The target was a response regulatory domain-containing protein from Sulfitobacter.

Target sequence: MTKIHVLLAEKDDLVTTDLAVELENSGLTVSAMTNSCVSALKMIDENSLDFALLNVELQDGASYPVAKRLKALGIPFVFFTSFEKSEIDLEFQDVPRLAKPQAPRLVADFVAGLLNSLAENPAHSAKTKGSEHWRLNPSS

Starting minibinder sequence: DRWLENAARQLGLSVDEFQASSRIRAPYRARDDDIYKLVFYRDPDGTERALMFDEDGNLLTEIELQ

Predicted complex (target, then binder):
Amino acid sequence: MTKIHVLLAEKDDLVTTDLAVELENSGLTVSAMTNSCVSALKMIDENSLDFALLNVELQDGASYPVAKRLKALGIPFVFFTSFEKSEIDLEFQDVPRLAKPQAPRLVADFVAGLLNSLAENPAHSAKTKGSEHWRLNPSS
Amino acid sequence: DRWLENAARQLGLSVDEFQASSRIRAPYRARDDDIYKLVFYRDPDGTERALMFDEDGNLLTEIELQ
Repeated sequence: MTKIHVLLAEKDDLVTTDLAVELENSGLTVSAMTNSCVSALKMIDENSLDFALLNVELQDGASYPVAKRLKALGIPFVFFTSFEKSEIDLEFQDVPRLAKPQAPRLVADFVAGLLNSLAENPAHSAKTKGSEHWRLNPSS
Repeated sequence: DRWLENAARQLGLSVDEFQASSRIRAPYRARDDDIYKLVFYRDPDGTERALMFDEDGNLLTEIELQ
């Protein structure tokens, strides 16, 4: 079974800890966990990451520098945020958005389900009509 | 059937509307034997969403994909 390595960037340390536990329990590997853009950027450079779950706001400001770096590296990510689509910078409005509030367990189980479905779903979904071309982050 | 009727109701849709706008994935098992069903749903404006339902058809959470 291939491990999925996740960056978790959340502003509130208690929320971060709860989400990390739930992500691990859902079968993901939290390889990097932080509450700041500065630290997140360093961790992206220091770790082999498959996915990221980002708050739009971190302790040192908006996470857009982190999102930009992830896009440049082709690492898929989603926002977990109370921001509406229109409140997010135009450059990042195509990023999938999971709305707050939501229970950490449901967030983790949902994210794990999505990632496993996208990794293991070539023929299973294609048996319906049309192709399933869901991308977590379109290439730019 | 009962799952499908409840899931469509959660979205304010008829069963026919829900089926026409959705790709329903096979159920998956999570921790503690929780069973979820993942559905990819297209809004009339073309926005894609991924929806997670429980085994009774209650909508648990969703994510906008575009």

Nothing here was measured; every structure and every effect on binding was predicted.

The first step combined F40L and L51V. The binder's Phe40, on strand 3, rested against target Leu114 and Trp134, while its Leu51, on strand 4, grazed target Phe110. The pair made for a worse predicted binder, so the starting design remained the template, the best design so far. Val51 still grazed Phe110, but Leu40 held no lasting contact, suggesting that leucine lacked the ring's reach, although neither substitution was tested alone.

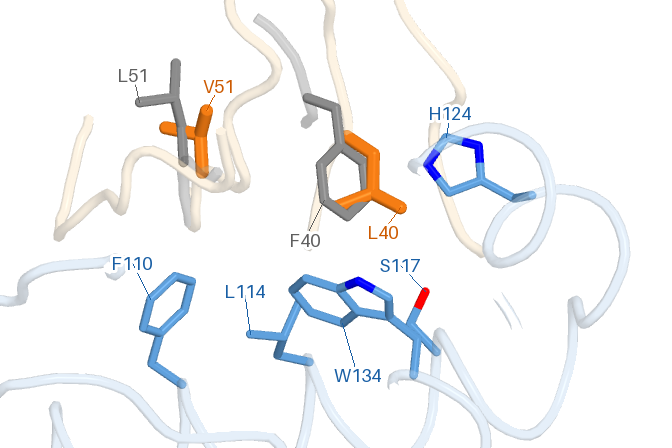
F40L and L51V, with old side chains gray, new ones orange, and target residues, including Phe110, Leu114 and Trp134, blue. Throughout, dashed lines are the polar contacts of just the one model drawn; a bond that most other predictions lack is treated as absent in the text.

Next, T61Q replaced a strand 5 threonine that hydrogen-bonded to target Gln102 and lay against Phe110. For this variant, predicted binding deteriorated sharply, and it was dropped. It could not be placed reliably on the target; perhaps a long polar side chain fitted poorly beside Phe110.

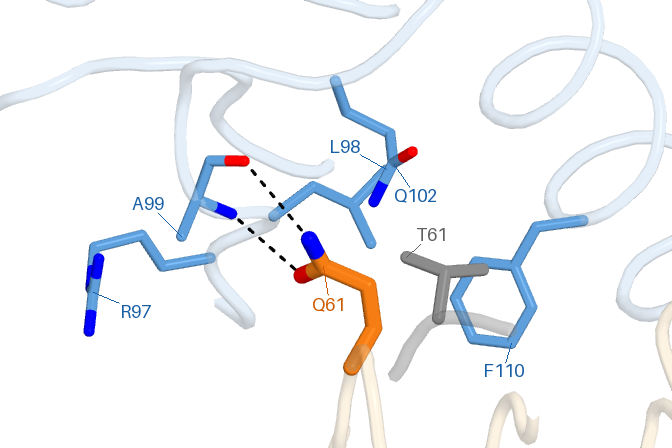
T61Q, with target Leu98, Gln102 and Phe110.

E48R reversed the charge of a strand 4 glutamate that touched and hydrogen-bonded to target Trp134. With this substitution, the binder was expected to bind about equally well, and the template stood. Arg48 found no steady partner, and binder Phe40 and Leu65 also left Trp134, implying that the tryptophan contributed little.

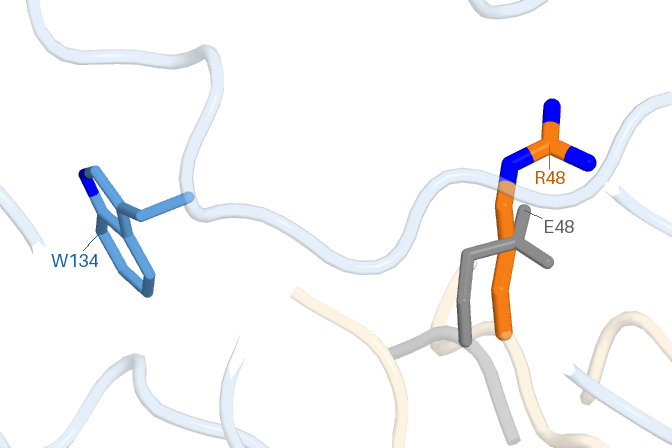
E48R, with target Trp134.

L60G removed a strand 5 leucine that leaned on target Leu106 while its backbone hydrogen-bonded to target Gln102. The modelled interaction suffered greatly, so leucine stayed. No dependable binding arrangement emerged. Glycine plausibly both gave up hydrophobic contact and loosened the strand.

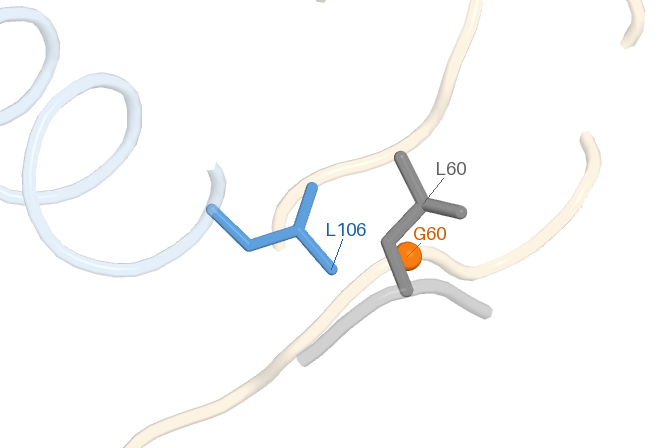
L60G, with target Leu106.

R31Y and E62A came together. The binder's Arg31, on strand 2, formed salt bridges with target Glu22 and Asp109 and hydrogen-bonded to the Glu22 backbone; its Glu62, on strand 5, only brushed target Leu98 and Phe110. Had the binder taken on both, the predicted result would have been a large loss of binding. The complex was too uncertain to interpret, though tyrosine could not have supplied arginine's positive charge.

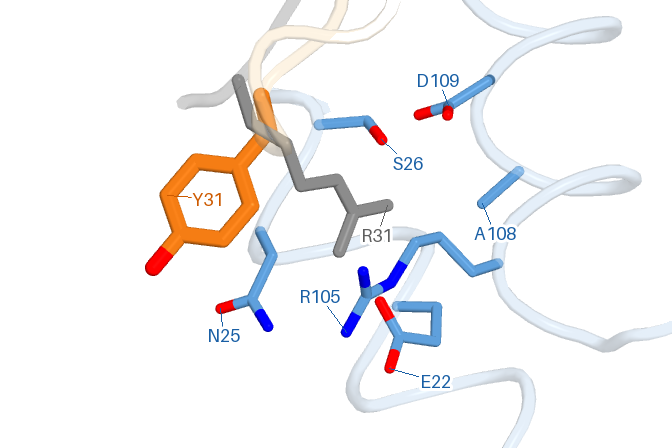
R31Y, with target Glu22, Arg105 and Asp109.

R31I then changed that salt-bridging arginine alone. Here the substitution lowered predicted binding and was discarded. The binder's placement was again doubtful, but both results were consistent with the target's two carboxylates favoring a positive partner.

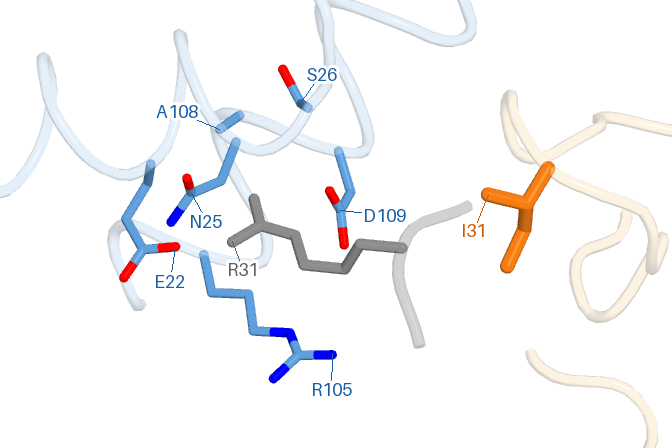
R31I, overlaid on the template's pose, with target Glu22, Arg105 and Asp109.

Q66N shortened the binder's last residue, which had no regular contact with the target. It made for a better predicted binder and became the template. Asn66 formed a backbone hydrogen bond to target Lys85, while binder Leu65 left target Trp134. The shorter side chain may have let the tail settle differently.

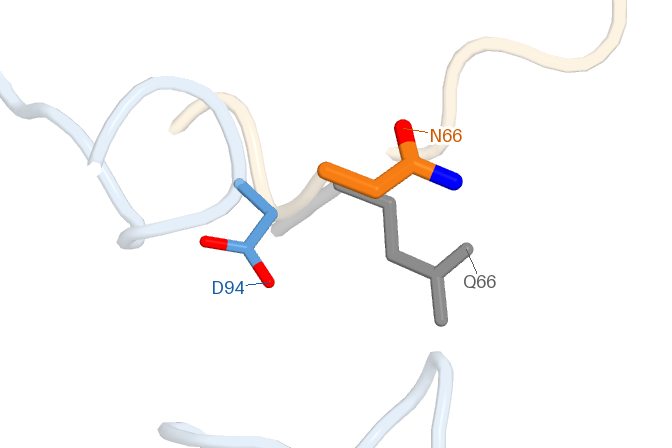
Q66N, with target Asp94.

The next step paired D32N with E62R. The binder's Asp32, in a loop, formed a salt bridge with target Arg105, and its Glu62 skimmed target Arg97, Leu98 and Phe110. For this variant, computed binding deteriorated markedly, and neither substitution was kept. Asn32 lost the bridge, Arg62 hardly reached the target, and binder Leu60 lost its contacts with target Gln102 and Leu106. The missing charge pair was a likely cause, though not an isolated one.

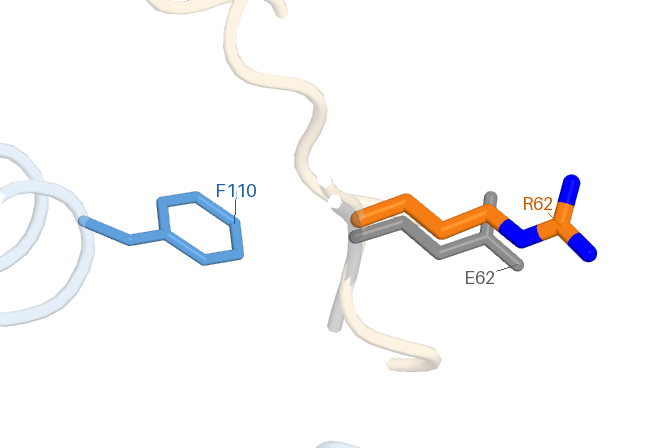
E62R, with target Phe110.

M52F and L65V altered a strand 4 methionine lying against target Leu106 and Phe110 and a tail leucine touching target Pro96. With both made, the binder was expected to bind far worse, so the template held. No reliable complex was obtained. A rigid ring might have crowded the space that flexible methionine filled, but the valine could also have been responsible.

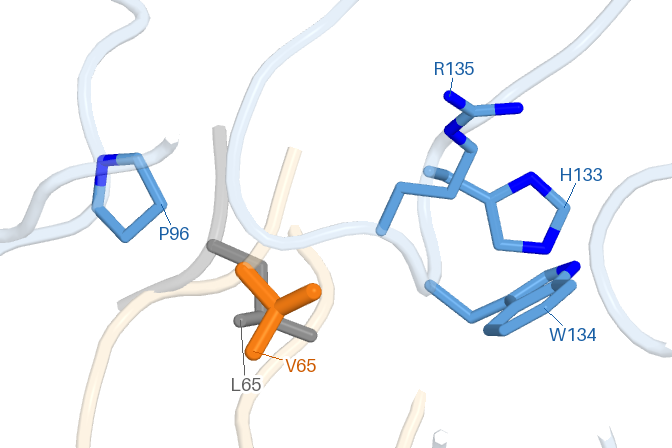
L65V, overlaid on the template's pose, with target Pro96 and Trp134.

D34V replaced a strand 3 aspartate that formed a salt bridge with target Arg105 but also sat near the negative target Asp109. The predicted interaction benefited, and Val34 joined Asn66 in the template. Valine scarcely touched Arg105. Binder Tyr28 traded a hydrogen bond to the Asp109 backbone for packing against target Ala112 and Asn116, while binder Met52 and Leu60 each lost a contact. Relief of charge repulsion may have outweighed the lost bridge.

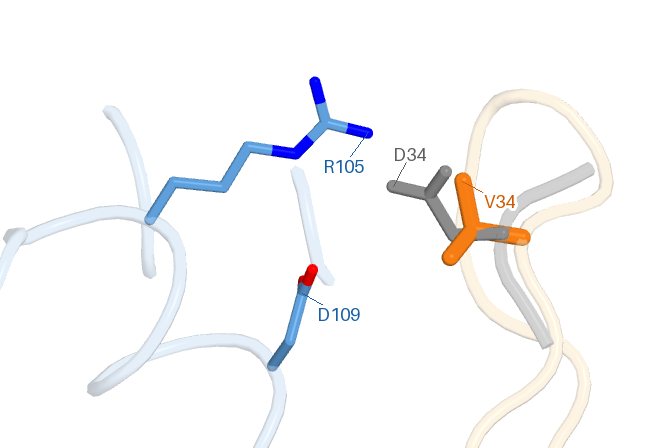
D34V, with target Arg105 and Asp109.

Y28N exchanged that strand 2 tyrosine, now lying across target Ala112, Gly113 and Asn116, for a small amide. Had it been adopted, the result would have been a steep loss of predicted binding. Asn28 touched Gly113 and hydrogen-bonded to its backbone but reached neither of the others, and binder Thr61 and Glu64 lost hydrogen bonds to the target. One new bond apparently could not replace a broad ring against the helix.

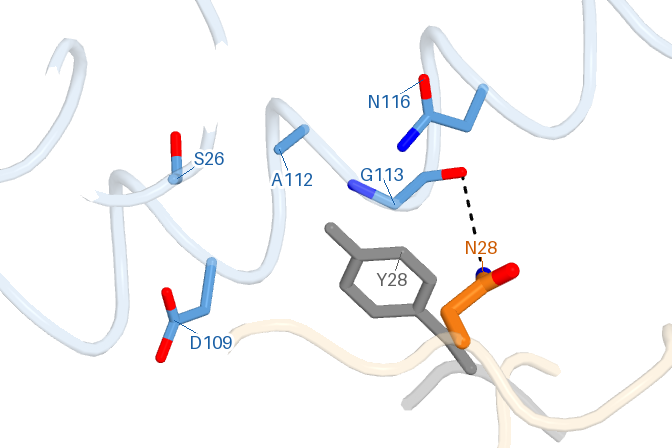
Y28N, with target Ala112, Gly113 and Asn116.

D32K reversed the charge of the loop aspartate paired with target Arg105. Here predicted binding fell greatly, and aspartate was retained. Lys32 made no persistent contact, as might be expected of a positive residue facing arginine. This strengthened the case for an acid at this position.

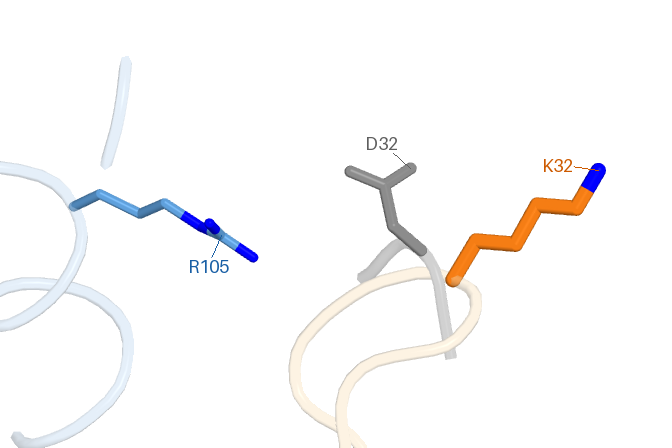
D32K, with target Arg105.

L38F and T61I followed together. The binder's Leu38, on strand 3, touched target Phe110 and Gly113; its Thr61 hydrogen-bonded to target Gln102 and lay against both Gln102 and Phe110. The pair made for a better predicted binder and entered the template. Phe38 additionally reached target Leu114, and Ile61 gave up the hydrogen bond but added target Leu98 and Leu106. Fuller coverage of this hydrophobic surface probably helped, though the credit could not be divided.

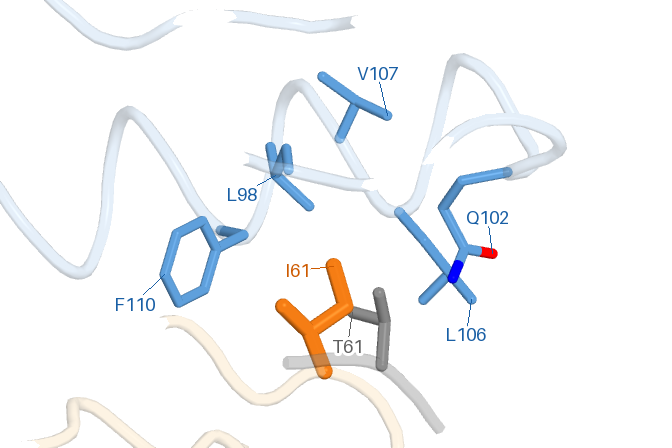
T61I, with target Leu98, Gln102, Leu106 and Phe110.

L11A trimmed a leucine in the binder's first helix that had no steady contact with the target. For this variant, predicted binding deteriorated, and it was set aside. Ala11 made no contact either, so the interface offered no explanation; leucine may have supported the binder's own fold.

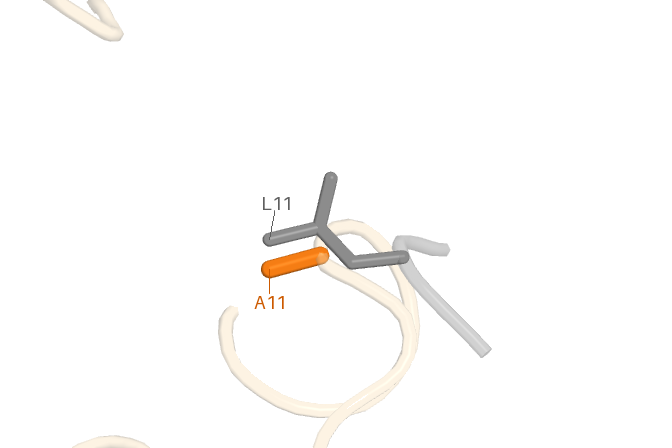
L11A, with no target residue near enough to draw.

Y28H and M52L changed the tyrosine on target Ala112, Gly113 and Asn116 and the methionine on target Leu106 and Phe110. With both made, the binder was expected to bind much worse, and the template stayed. His28 exchanged the packing for a hydrogen bond to the target Asp109 backbone, Leu52 kept only Phe110, and binder Arg31 lost hydrogen bonds to target Glu22 and Ser26. Reduced packing at either site could have contributed.

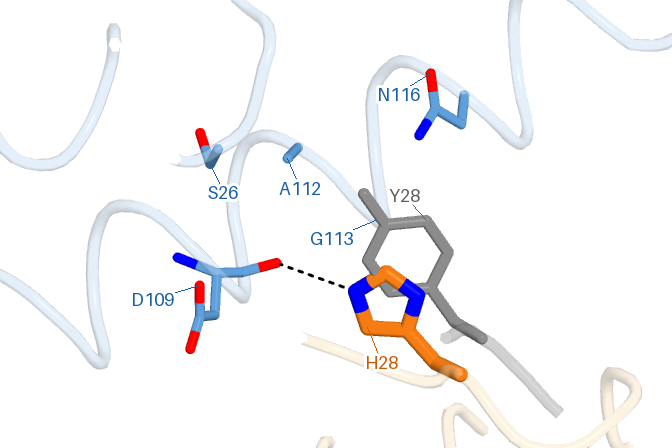
Y28H, with target Asp109, Ala112, Gly113 and Asn116.

F40P replaced the strand 3 ring that by now rested on target Leu114, Ser117 and Leu118. The computed interaction suffered badly, and proline was rejected. Like leucine earlier, it held no lasting contact. Lacking a backbone amide hydrogen, it may also have disturbed the sheet.

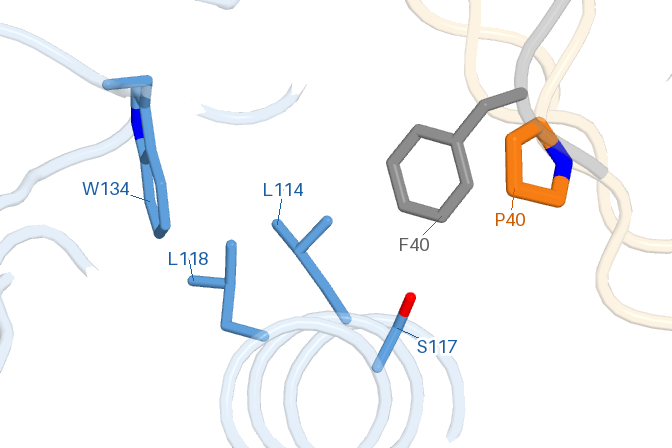
F40P, with target Leu114, Ser117 and Leu118.

D45N neutralized a loop aspartate with no regular target partner. Had the binder taken it on, predicted binding would have been about the same; it was not carried forward. Asn45 also stayed clear of the target, and new contacts from binder Arg25 to target Glu120 and binder Leu65 to target Trp134 seemed to add little.

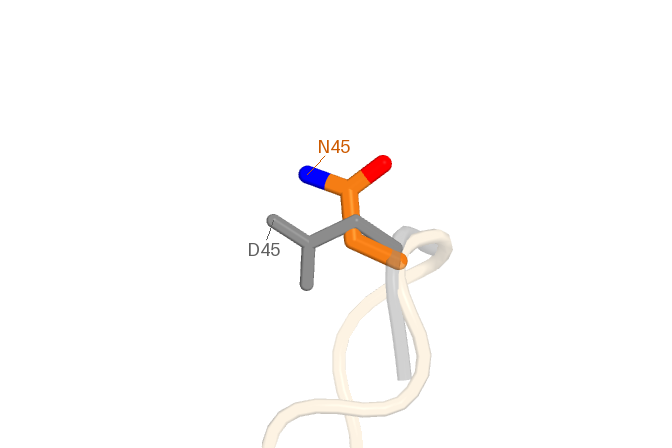
D45N, with no target residue near enough to draw.

N66D put a charge on the terminal asparagine, which now only grazed target Asp94. Here predicted binding held roughly steady, and the template was unchanged. Asp66 grazed the same residue, presumably too lightly for its charge to matter.

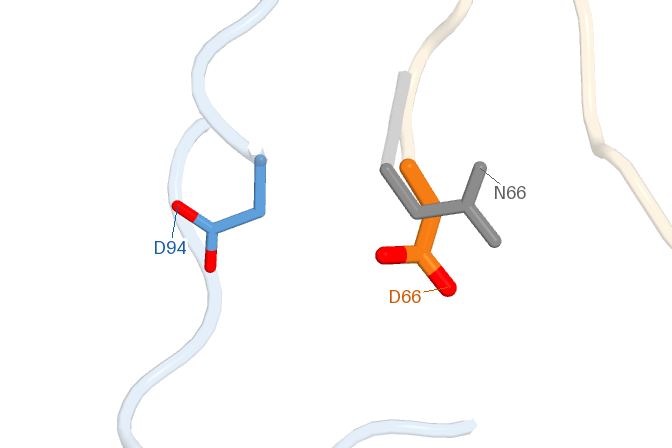
N66D, with target Asp94.

The best design therefore carried D34V, L38F, T61I and Q66N. It was predicted to bind far better than the starting design, with a confidently modelled interface.

Final sequence: DRWLENAARQLGLSVDEFQASSRIRAPYRARDDVIYKFVFYRDPDGTERALMFDEDGNLLIEIELN

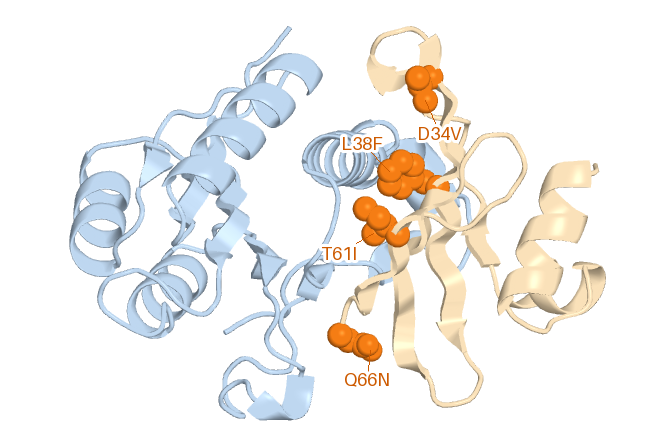
The final complex, with the target pale blue, the binder pale orange, and side chains that differ from the start as orange spheres.

The predictions favored a hydrophobic sheet face over target Leu98, Leu106, Phe110 and Leu114, supplied by binder Phe38, Phe40, Met52, Leu60, Ile61 and Ile63, with the broad ring of binder Tyr28 across target Gly113. Around it they favored matched charges: binder Arg31 for target Glu22 and Asp109, binder Asp32 for target Arg105, and an uncharged valine at binder position 34, near target Asp109. Asparagine was preferred to glutamine at binder position 66, and charge changes were tolerated at 45, 48 and 66. The predictions disfavored shrinking binder residues 28, 40 or 60, placing a long polar side chain at 61, giving up the charges at 31 or 32, and trimming the binder's Leu11, even though it lay outside the interface.